A single arginine gives this site its most distinctive feature: it carries the only firm positive charge in a surface built mostly from strands, among greasy valine and isoleucine side chains, two tyrosines, a histidine and several small polar residues. It belongs to a bacterial mannose-6-phosphate isomerase, the enzyme that interconverts mannose 6-phosphate and fructose 6-phosphate; the chain used here may be one domain of it. The binder was a 72-residue minibinder with two helices that lie on the site. All the structures here are computer models, and every ranking is an estimate drawn from those models; nothing was measured in a laboratory.

Target sequence: MVAVKESVANSKASTENIPSIGNTPTELRPWGSFTTLEEGPGYKIKRIEVKPGHRLSLQMHHHRSEHWIVVAGTAKVVCGDSEEVLFSNQSTYVPQCTSHRLENPGVIPLILIEVQNGEYLGEDDIIRFQDDYARTPA

Starting binder sequence: RSEAELDRLEQLTLRAARDVFEEVVRERIEEDDGDDDDDDDEERIERIVEDFAEGLEPNLRRLRRQLRRQRQ

Predicted complex (target, then binder):
Amino acid sequence: MVAVKESVANSKASTENIPSIGNTPTELRPWGSFTTLEEGPGYKIKRIEVKPGHRLSLQMHHHRSEHWIVVAGTAKVVCGDSEEVLFSNQSTYVPQCTSHRLENPGVIPLILIEVQNGEYLGEDDIIRFQDDYARTPA
Amino acid sequence: RSEAELDRLEQLTLRAARDVFEEVVRERIEEDDGDDDDDDDEERIERIVEDFAEGLEPNLRRLRRQLRRQRQ
Repeated sequence: MVAVKESVANSKASTENIPSIGNTPTELRPWGSFTTLEEGPGYKIKRIEVKPGHRLSLQMHHHRSEHWIVVAGTAKVVCGDSEEVLFSNQSTYVPQCTSHRLENPGVIPLILIEVQNGEYLGEDDIIRFQDDYARTPA
Repeated sequence: RSEAELDRLEQLTLRAARDVFEEVVRERIEEDDGDDDDDDDEERIERIVEDFAEGLEPNLRRLRRQLRRQRQ
């Protein structure tokens, strides 16, 4: 996928034109990746992809809530004291200050839309409690 | 959030979910189809994506309801 890498680098040098999903930088993580699709005052919308059999850290955010809408694959969601399994075209809500974890228990990629809403949406607003990839502070 | 801000966030969410679903569908069709008949694939993709987008209405209504509840 060499052309995709060059496109990302070259797109950053160009002035904006008609938006496309492929122009937004994708950030890699041990469990998969995410791409910011839309951003504005008090909200951010991301595409989240989770590899089969992987999960994000058990985490919490102080200043934002999140909605997760499953596009493809299967999501196992921990939120506070509850667990649920979601399939394509199903969704759930993660309240502010509530521990949660997103896991892909399936054998195909999990792809979902995360809608963040809150007064502060910086990527540093995260507390991790359990992390399969050794990123958890003390 | 005002009603106008909720309307905009709903529309942005609908567009994002629809576009990401279309991307997934295109990738799956290209992997499964050995023939390069792109015109039939485009009509098939449009139907599948439209059906998914129609199914998003309950999710968007839930999103809107939860955003209103946060104000309390």

In the starting model, the target's Arg47 was met by the binder's Glu23, a salt bridge between opposite charges. Around it, helix 1 of the binder laid Leu9, Leu12, Thr13, Val20 and Phe21 over a largely greasy patch that included the target's Tyr43, Val71, Ile113 and Val115. Helix 2 covered a more polar stretch: Phe52 and Asn59 met the target's Asn89, while Leu63, Gln66, Leu67 and Gln70 sat around His67, Tyr93 and Asn117. At the binder's first residue, Arg1 hydrogen-bonded to the target's Asn117 and to the backbone of Gly42. Each round below changed a few binder residues at once, and each result is given relative to the best design so far.

The first round combined Q66V and L67S, neighbors on helix 2. The design ranked worse, so the starting binder remained the best design so far. Gln66 had rested against the target's His67 and Tyr93, and Leu67 against His67 and Asn117. Neither replacement kept a lasting contact with the target. Both new side chains are smaller, which probably left that end of the helix with too little to hold. Nearby leucines picked up a few new contacts, but these did not make up the difference. The two mutations came together, so the loss can't be assigned to either one.

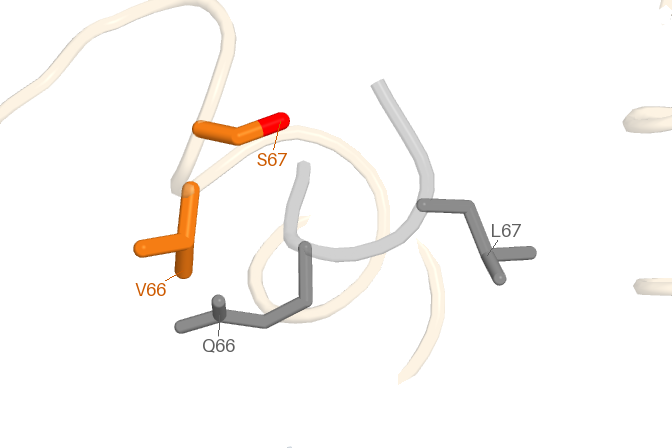
Q66V and L67S, with the old side chains gray and the new ones orange, the old binder laid onto the new pose; target residues would be blue, but none is close enough to be drawn. These views use one predicted model apiece and draw its polar contacts as dashes; the text follows the consensus of the predictions, so the two can differ.

The second round brought L56Q and R62L, also on helix 2. Predicted affinity was about unchanged, and neither mutation was carried forward. Leu56 had only brushed the target's Ile69 and Asn89; Gln56 formed a hydrogen bond with Asn89, as an amide side chain readily can. Against that, the backbone of the binder's Phe52 lost its own hydrogen bond to Asn89. One bond gained and one lost may be why the ranking held level. Position 62 made only light contact before and after the change.

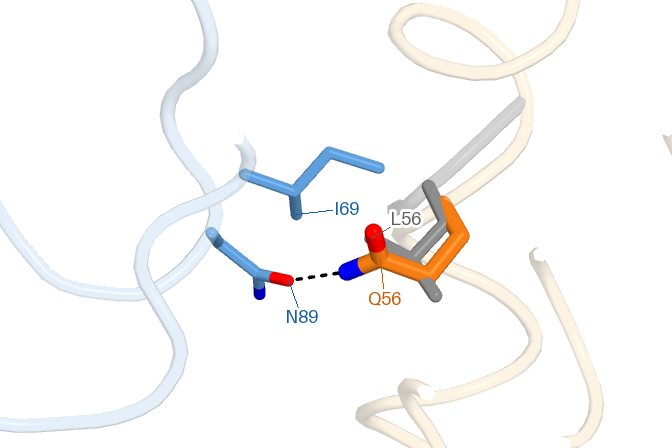
L56Q, beside the target's Ile69 and Asn89.

In the third round, L12W on helix 1 was joined by L63I on helix 2. Predicted affinity decreased, and the starting binder stayed in place. Leu12 had covered the target's Glu38 and Tyr43; Trp12 kept Tyr43 but no longer lay against Glu38. Ile63 kept its hold on His67 and even added Ile69. The contacts therefore cast more suspicion on the bulky tryptophan than on the isoleucine, though the round did not separate them.

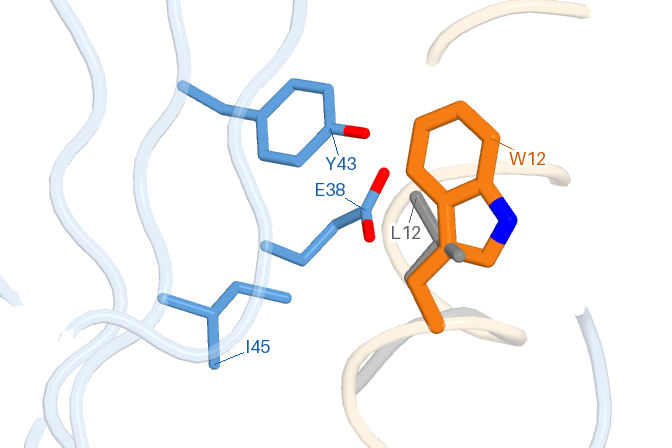
L12W, beside the target's Glu38, Tyr43 and Ile45.

The fourth round paired F21K on helix 1 with L63M on helix 2. This design ranked better and became the best design so far, with both mutations carried forward. Phe21 had simply lain against the target's Val71. Lys21 still lay there, and its side chain also hydrogen-bonded to the backbone of Val71 and to Ser88. Lysine has a greasy stem and a charged tip, so it can plausibly serve a greasy residue and polar partners at once. Met63 kept the contact with His67 and reached Val115 as well. Two further contacts appeared, from the binder's Val24 to Ile111 and from Gln66 to His67. How much each mutation contributed is unknown.

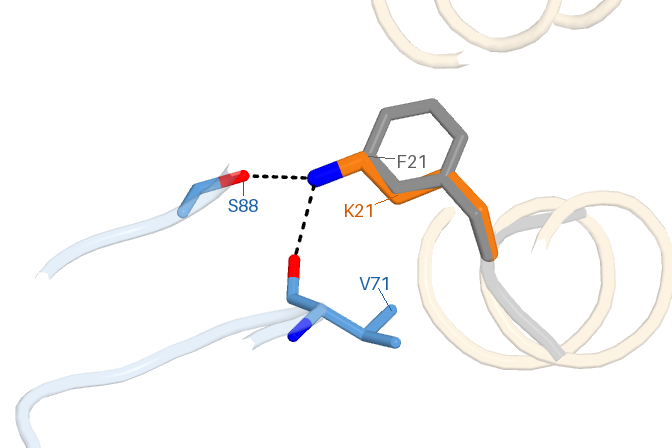
F21K, beside the target's Val71 and Ser88.

Round five changed three positions on helix 2: L56I, M63K and Q70M. The design ranked worse, and the best design so far kept its leucine, methionine and glutamine. Ile56 held Asn89 but lost Ile69. Lys63 still touched His67, but exchanged the greasy Val115 for Tyr93. Met70 gave up the hydrogen bond Gln70 had made to Tyr93 and was left with a glancing contact, as expected of a side chain poorly suited to hydrogen bonding. Hydrogen bonds from the binder's Gln66 and from the backbone of Phe52 disappeared too. With so many changes at once, no single culprit can be named.

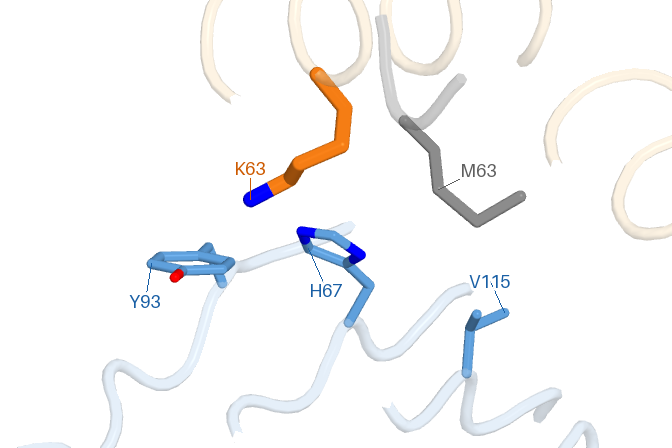
M63K, beside the target's His67, Tyr93 and Val115.

Round six put K21I on helix 1 together with F52Y on helix 2. Predicted affinity decreased, and neither mutation was kept. Ile21 lost both hydrogen bonds made by Lys21 and only grazed Val71. Phe52 had been pressed against Val71 and Asn89, with its backbone bonded to Asn89; Tyr52 sat loosely here, and the backbone bond was gone. Isoleucine has no polar group to replace lysine's, which may account for part of the drop. The result doesn't show whether tyrosine itself was at fault or merely shared in a looser fit.

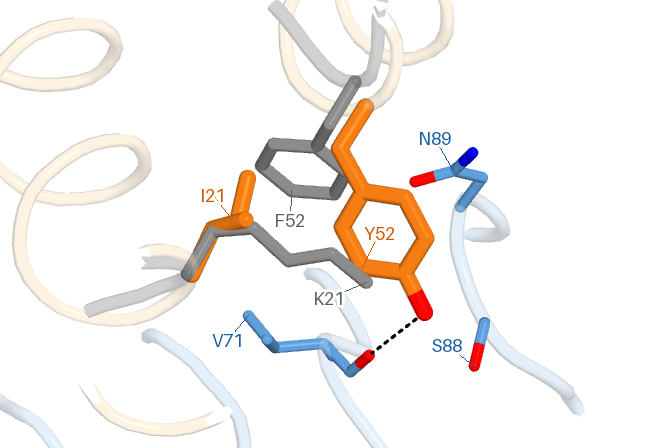
K21I and F52Y, beside the target's Val71, Ser88 and Asn89, with the old binder laid onto the new pose.

Round seven returned to K21I, this time with L12V, both on helix 1. The design again ranked worse, and the best design so far was unchanged. Val12 held on to Glu38 and Tyr43 and added Ile45, while the binder's Arg8 formed a new salt bridge with Glu38. Ile21 stayed against Val71 but made neither of the lysine's hydrogen bonds. On contacts alone, the clearer loss was at position 21, although a part played by the smaller valine can't be excluded.

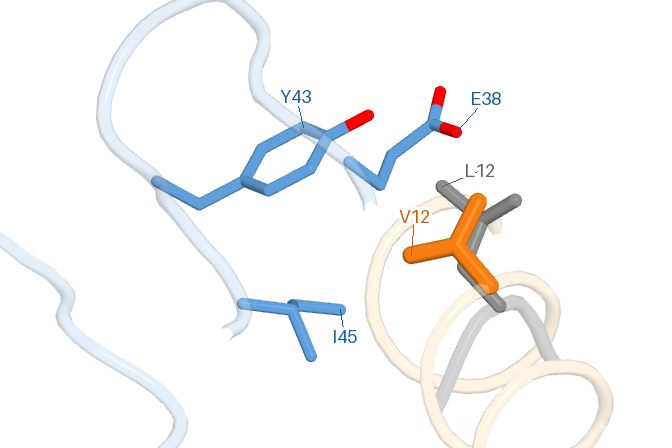
L12V, beside the target's Glu38, Tyr43 and Ile45.

Round eight combined K21I with Q70E, one on each helix. Predicted affinity stayed about the same, so the best design so far stood. Ile21 once more went without the lysine's hydrogen bonds. On the other helix, Gln70 had bonded only to Tyr93, whereas Glu70 bonded to Ser65, Tyr93 and Asn117 while still resting against Tyr93. A carboxylate suits a cluster of hydrogen-bonding side chains, and this gain may have offset the loss at position 21.

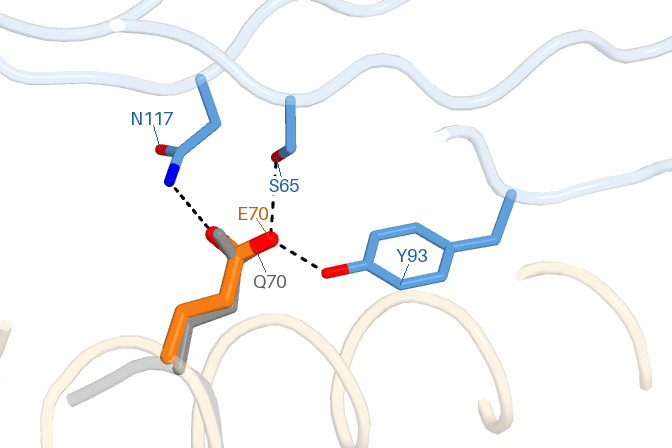
Q70E, beside the target's Ser65, Tyr93 and Asn117.

Round nine made three changes: L12F and A16M on helix 1, and F52L on helix 2. The design ranked far worse, and none of the three was carried forward. Phe12 kept the contacts of Leu12, and Met16 lay firmly against Leu37 and Ile45, where Ala16 had made only light contact. Leu52, however, lost Val71 and the backbone hydrogen bond to Asn89, keeping only a side-chain contact there. Losing the aromatic ring may have hurt, but the contacts do not explain so large a fall.

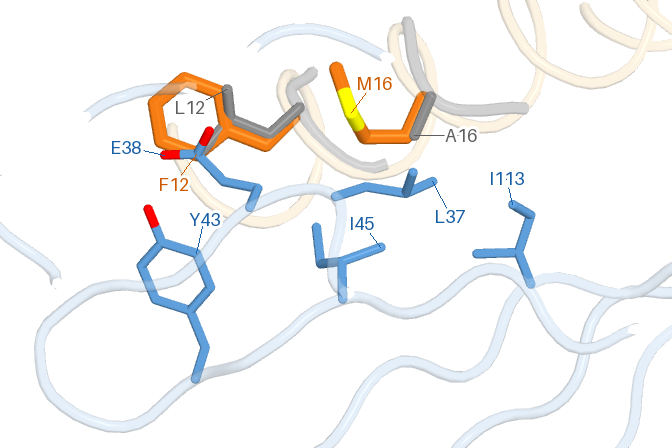
L12F and A16M, beside the target's Leu37, Glu38, Tyr43, Ile45 and Ile113.

Round ten held A16D and R28Y, both on helix 1. Predicted affinity was about unchanged, and the best design so far remained. Asp16 lay against Leu37 and Glu38, which put two negative charges near each other. That is normally unfavorable, and the added contact may have roughly paid for it. Arg28 had only skimmed Ala72, and Tyr28 made no lasting contact, so little was at stake there.

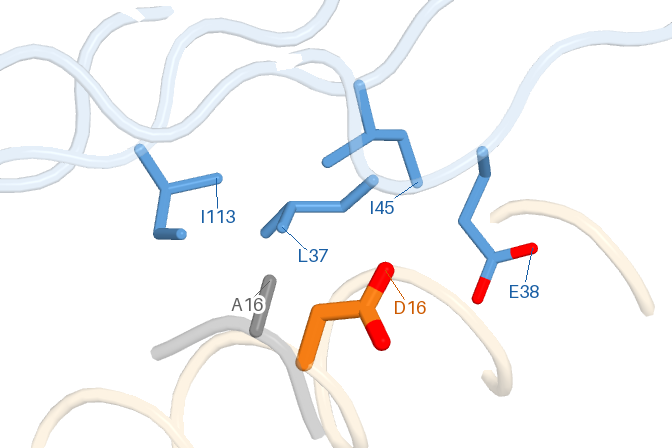
A16D, beside the target's Leu37, Glu38, Ile45 and Ile113.

Round eleven set R8Y on helix 1 beside L56I on helix 2. The design ranked about level with the best design so far, which was kept. Both versions of residue 8 touched Tyr43 only in passing. Ile56 retained both of leucine's partners, Ile69 and Asn89, as a similar greasy side chain might. Elsewhere, the binder's Asn59 gained a hydrogen bond to Ser91, while the backbone of Phe52 lost its bond to Asn89.

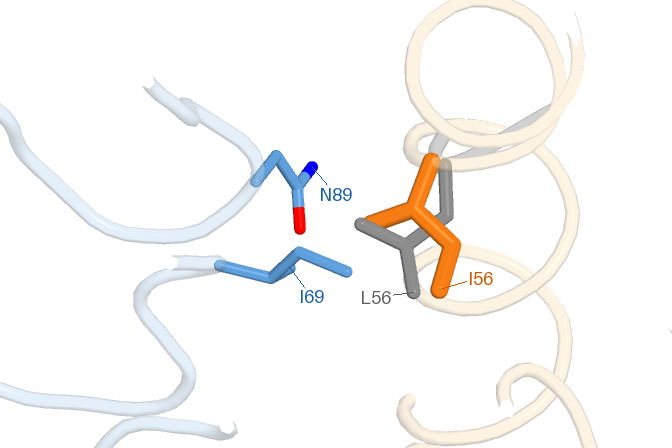
L56I, beside the target's Ile69 and Asn89.

Round twelve combined R1S and G34P, both in loops, with Q66E on helix 2. Predicted affinity held about steady, and no mutation was adopted. Ser1, much shorter than arginine, lost the hydrogen bonds to Asn117 and to the backbone of Gly42. Residue 34 touched nothing in either version. Glu66 stayed against Tyr93 but dropped the hydrogen bond to His67. The whole binder also shifted in the model, so the contacts do not clearly show why these losses cost so little.

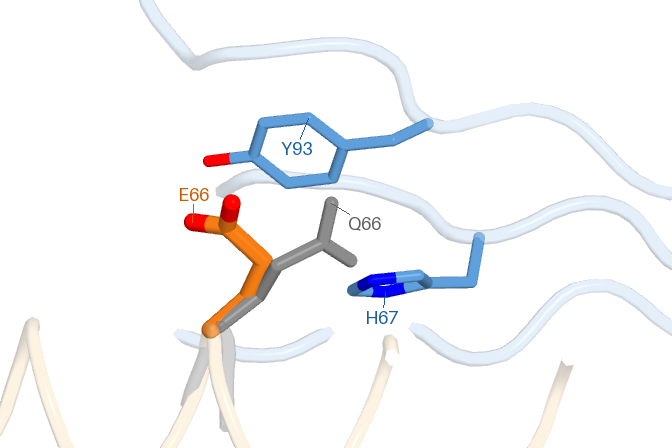
Q66E, beside the target's His67 and Tyr93, with the old binder laid onto the new pose.

Round thirteen placed F52Y, Q66N and Q70E together on helix 2. The design ranked better and became the best design so far, with all three mutations carried forward. Tyr52 kept Phe52's contacts with Val71 and Asn89, including the backbone bond, and its side chain added a hydrogen bond to the backbone of Val70. A ring that also carries a hydroxyl can plausibly do both jobs. Asn66 reproduced the contacts of Gln66 with His67 and Tyr93. Glu70 again bonded to Ser65, Tyr93 and Asn117. Arg1 and Asn59 gained hydrogen bonds as well, while Leu56 let go of Ile69. The credit belongs to the set, not to any one member.

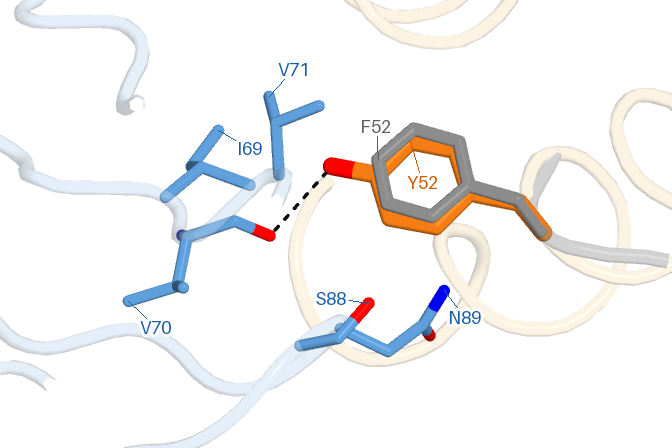
F52Y, beside the target's Ile69, Val70, Val71, Ser88 and Asn89.

Round fourteen changed D38E in a loop, and E43R and D51E on helix 2. Predicted affinity was about the same, and the best design so far was retained. None of these residues met the target before or after. Even the reversal of charge at position 43 made no visible difference, plausibly because it lies away from the interface.

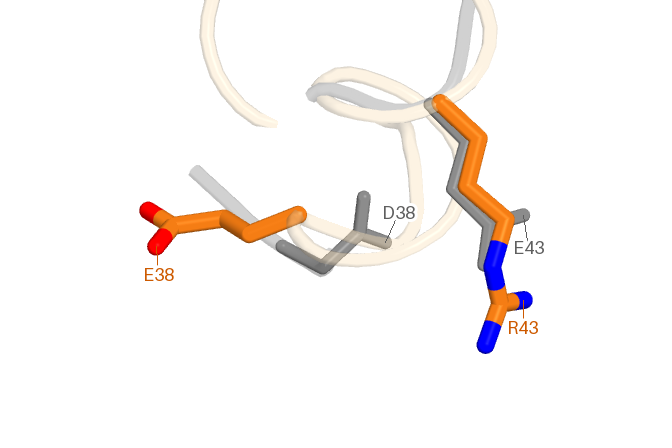
D38E and E43R, with no target residue close enough to be drawn.

Round fifteen joined A16L and V25A on helix 1 to D51E on helix 2. The design ranked about the same, and nothing was carried forward. Leu16 lay firmly against Leu37 and Ile45, a sensible match of greasy surfaces. Elsewhere, however, Arg1 lost its hydrogen bonds to Asn117 and to the backbone of Pro41, which may have canceled the benefit. Residues 25 and 51 had no part in the contact surface.

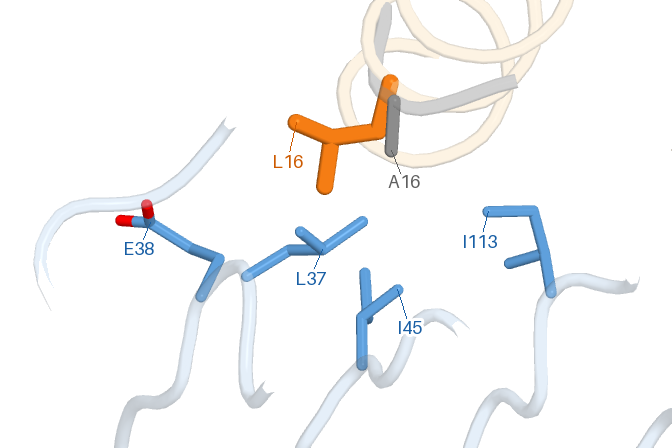
A16L, beside the target's Leu37, Glu38, Ile45 and Ile113.

Round sixteen tested A16L again, now with I48L on helix 2. Predicted affinity was once more about unchanged, and the best design so far kept its alanine and isoleucine. Leu16 covered Leu37, Glu38 and Ile45, and both Leu12 and Leu56 gained a greasy neighbor. Position 48 did not touch the target. The contacts looked slightly richer, and they don't show why the ranking failed to follow.

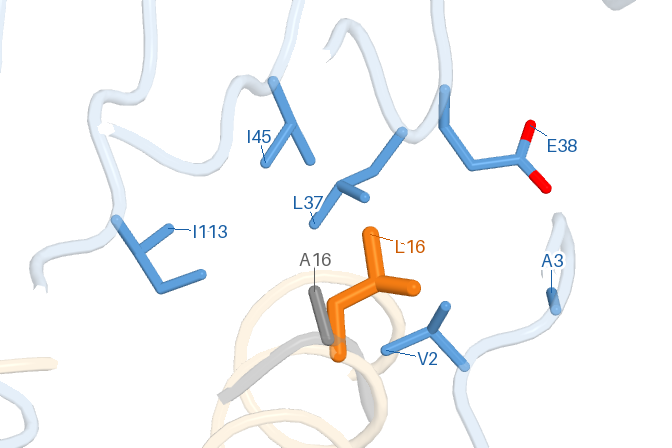
A16L, beside the target's Val2, Ala3, Leu37, Glu38, Ile45 and Ile113.

The overall best was therefore the design from round thirteen, which differs from the starting binder by F21K, F52Y, L63M, Q66N and Q70E. It ranked far better than the start, and its interface was modeled with confidence.

Final binder sequence: RSEAELDRLEQLTLRAARDVKEEVVRERIEEDDGDDDDDDDEERIERIVEDYAEGLEPNLRRMRRNLRRERQ

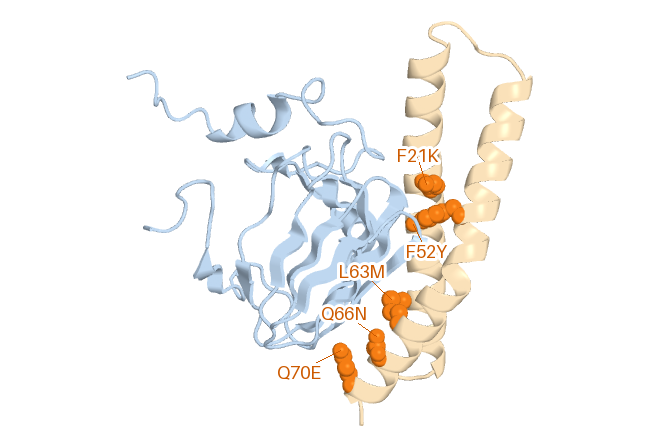
The whole final complex, with the target pale blue, the binder pale orange, and the side chains that differ from the start shown as orange spheres.

Taken together, the predictions favor a binder that covers the greasy strands with one helix and supplies hydrogen-bonding groups with the other. On helix 1, Leu9, Leu12, Thr13, Val20 and Val24 cover the greasy surface, and Glu23 answers Arg47. Of these, only Leu12 was tested: tryptophan, valine and phenylalanine all appeared in designs that ranked worse, though never alone. Position 21 favors a long side chain with a polar tip, such as lysine; isoleucine lost its hydrogen bonds each time, and ranked level only alongside Q70E.

On helix 2, position 52 favors an aromatic ring, and tyrosine looks best when it sits tightly enough to reach the backbone of Val70; it also appeared in one design that ranked worse. Position 63 favors a flexible, greasy methionine, position 66 a polar side chain such as asparagine, and position 70 a glutamate facing Ser65, Tyr93 and Asn117. Leu67 and Asn59 are best left in place, the first on the strength of one combined test and the second on its contacts alone.

What the predictions advise against is trimming positions 66 and 67 together, or putting a side chain without good hydrogen-bonding groups at 21 or 70. Filling position 16 brought contacts but no gain in ranking, and changes away from the interface did little. Because mutations always came in groups, these remain preferences to test one at a time.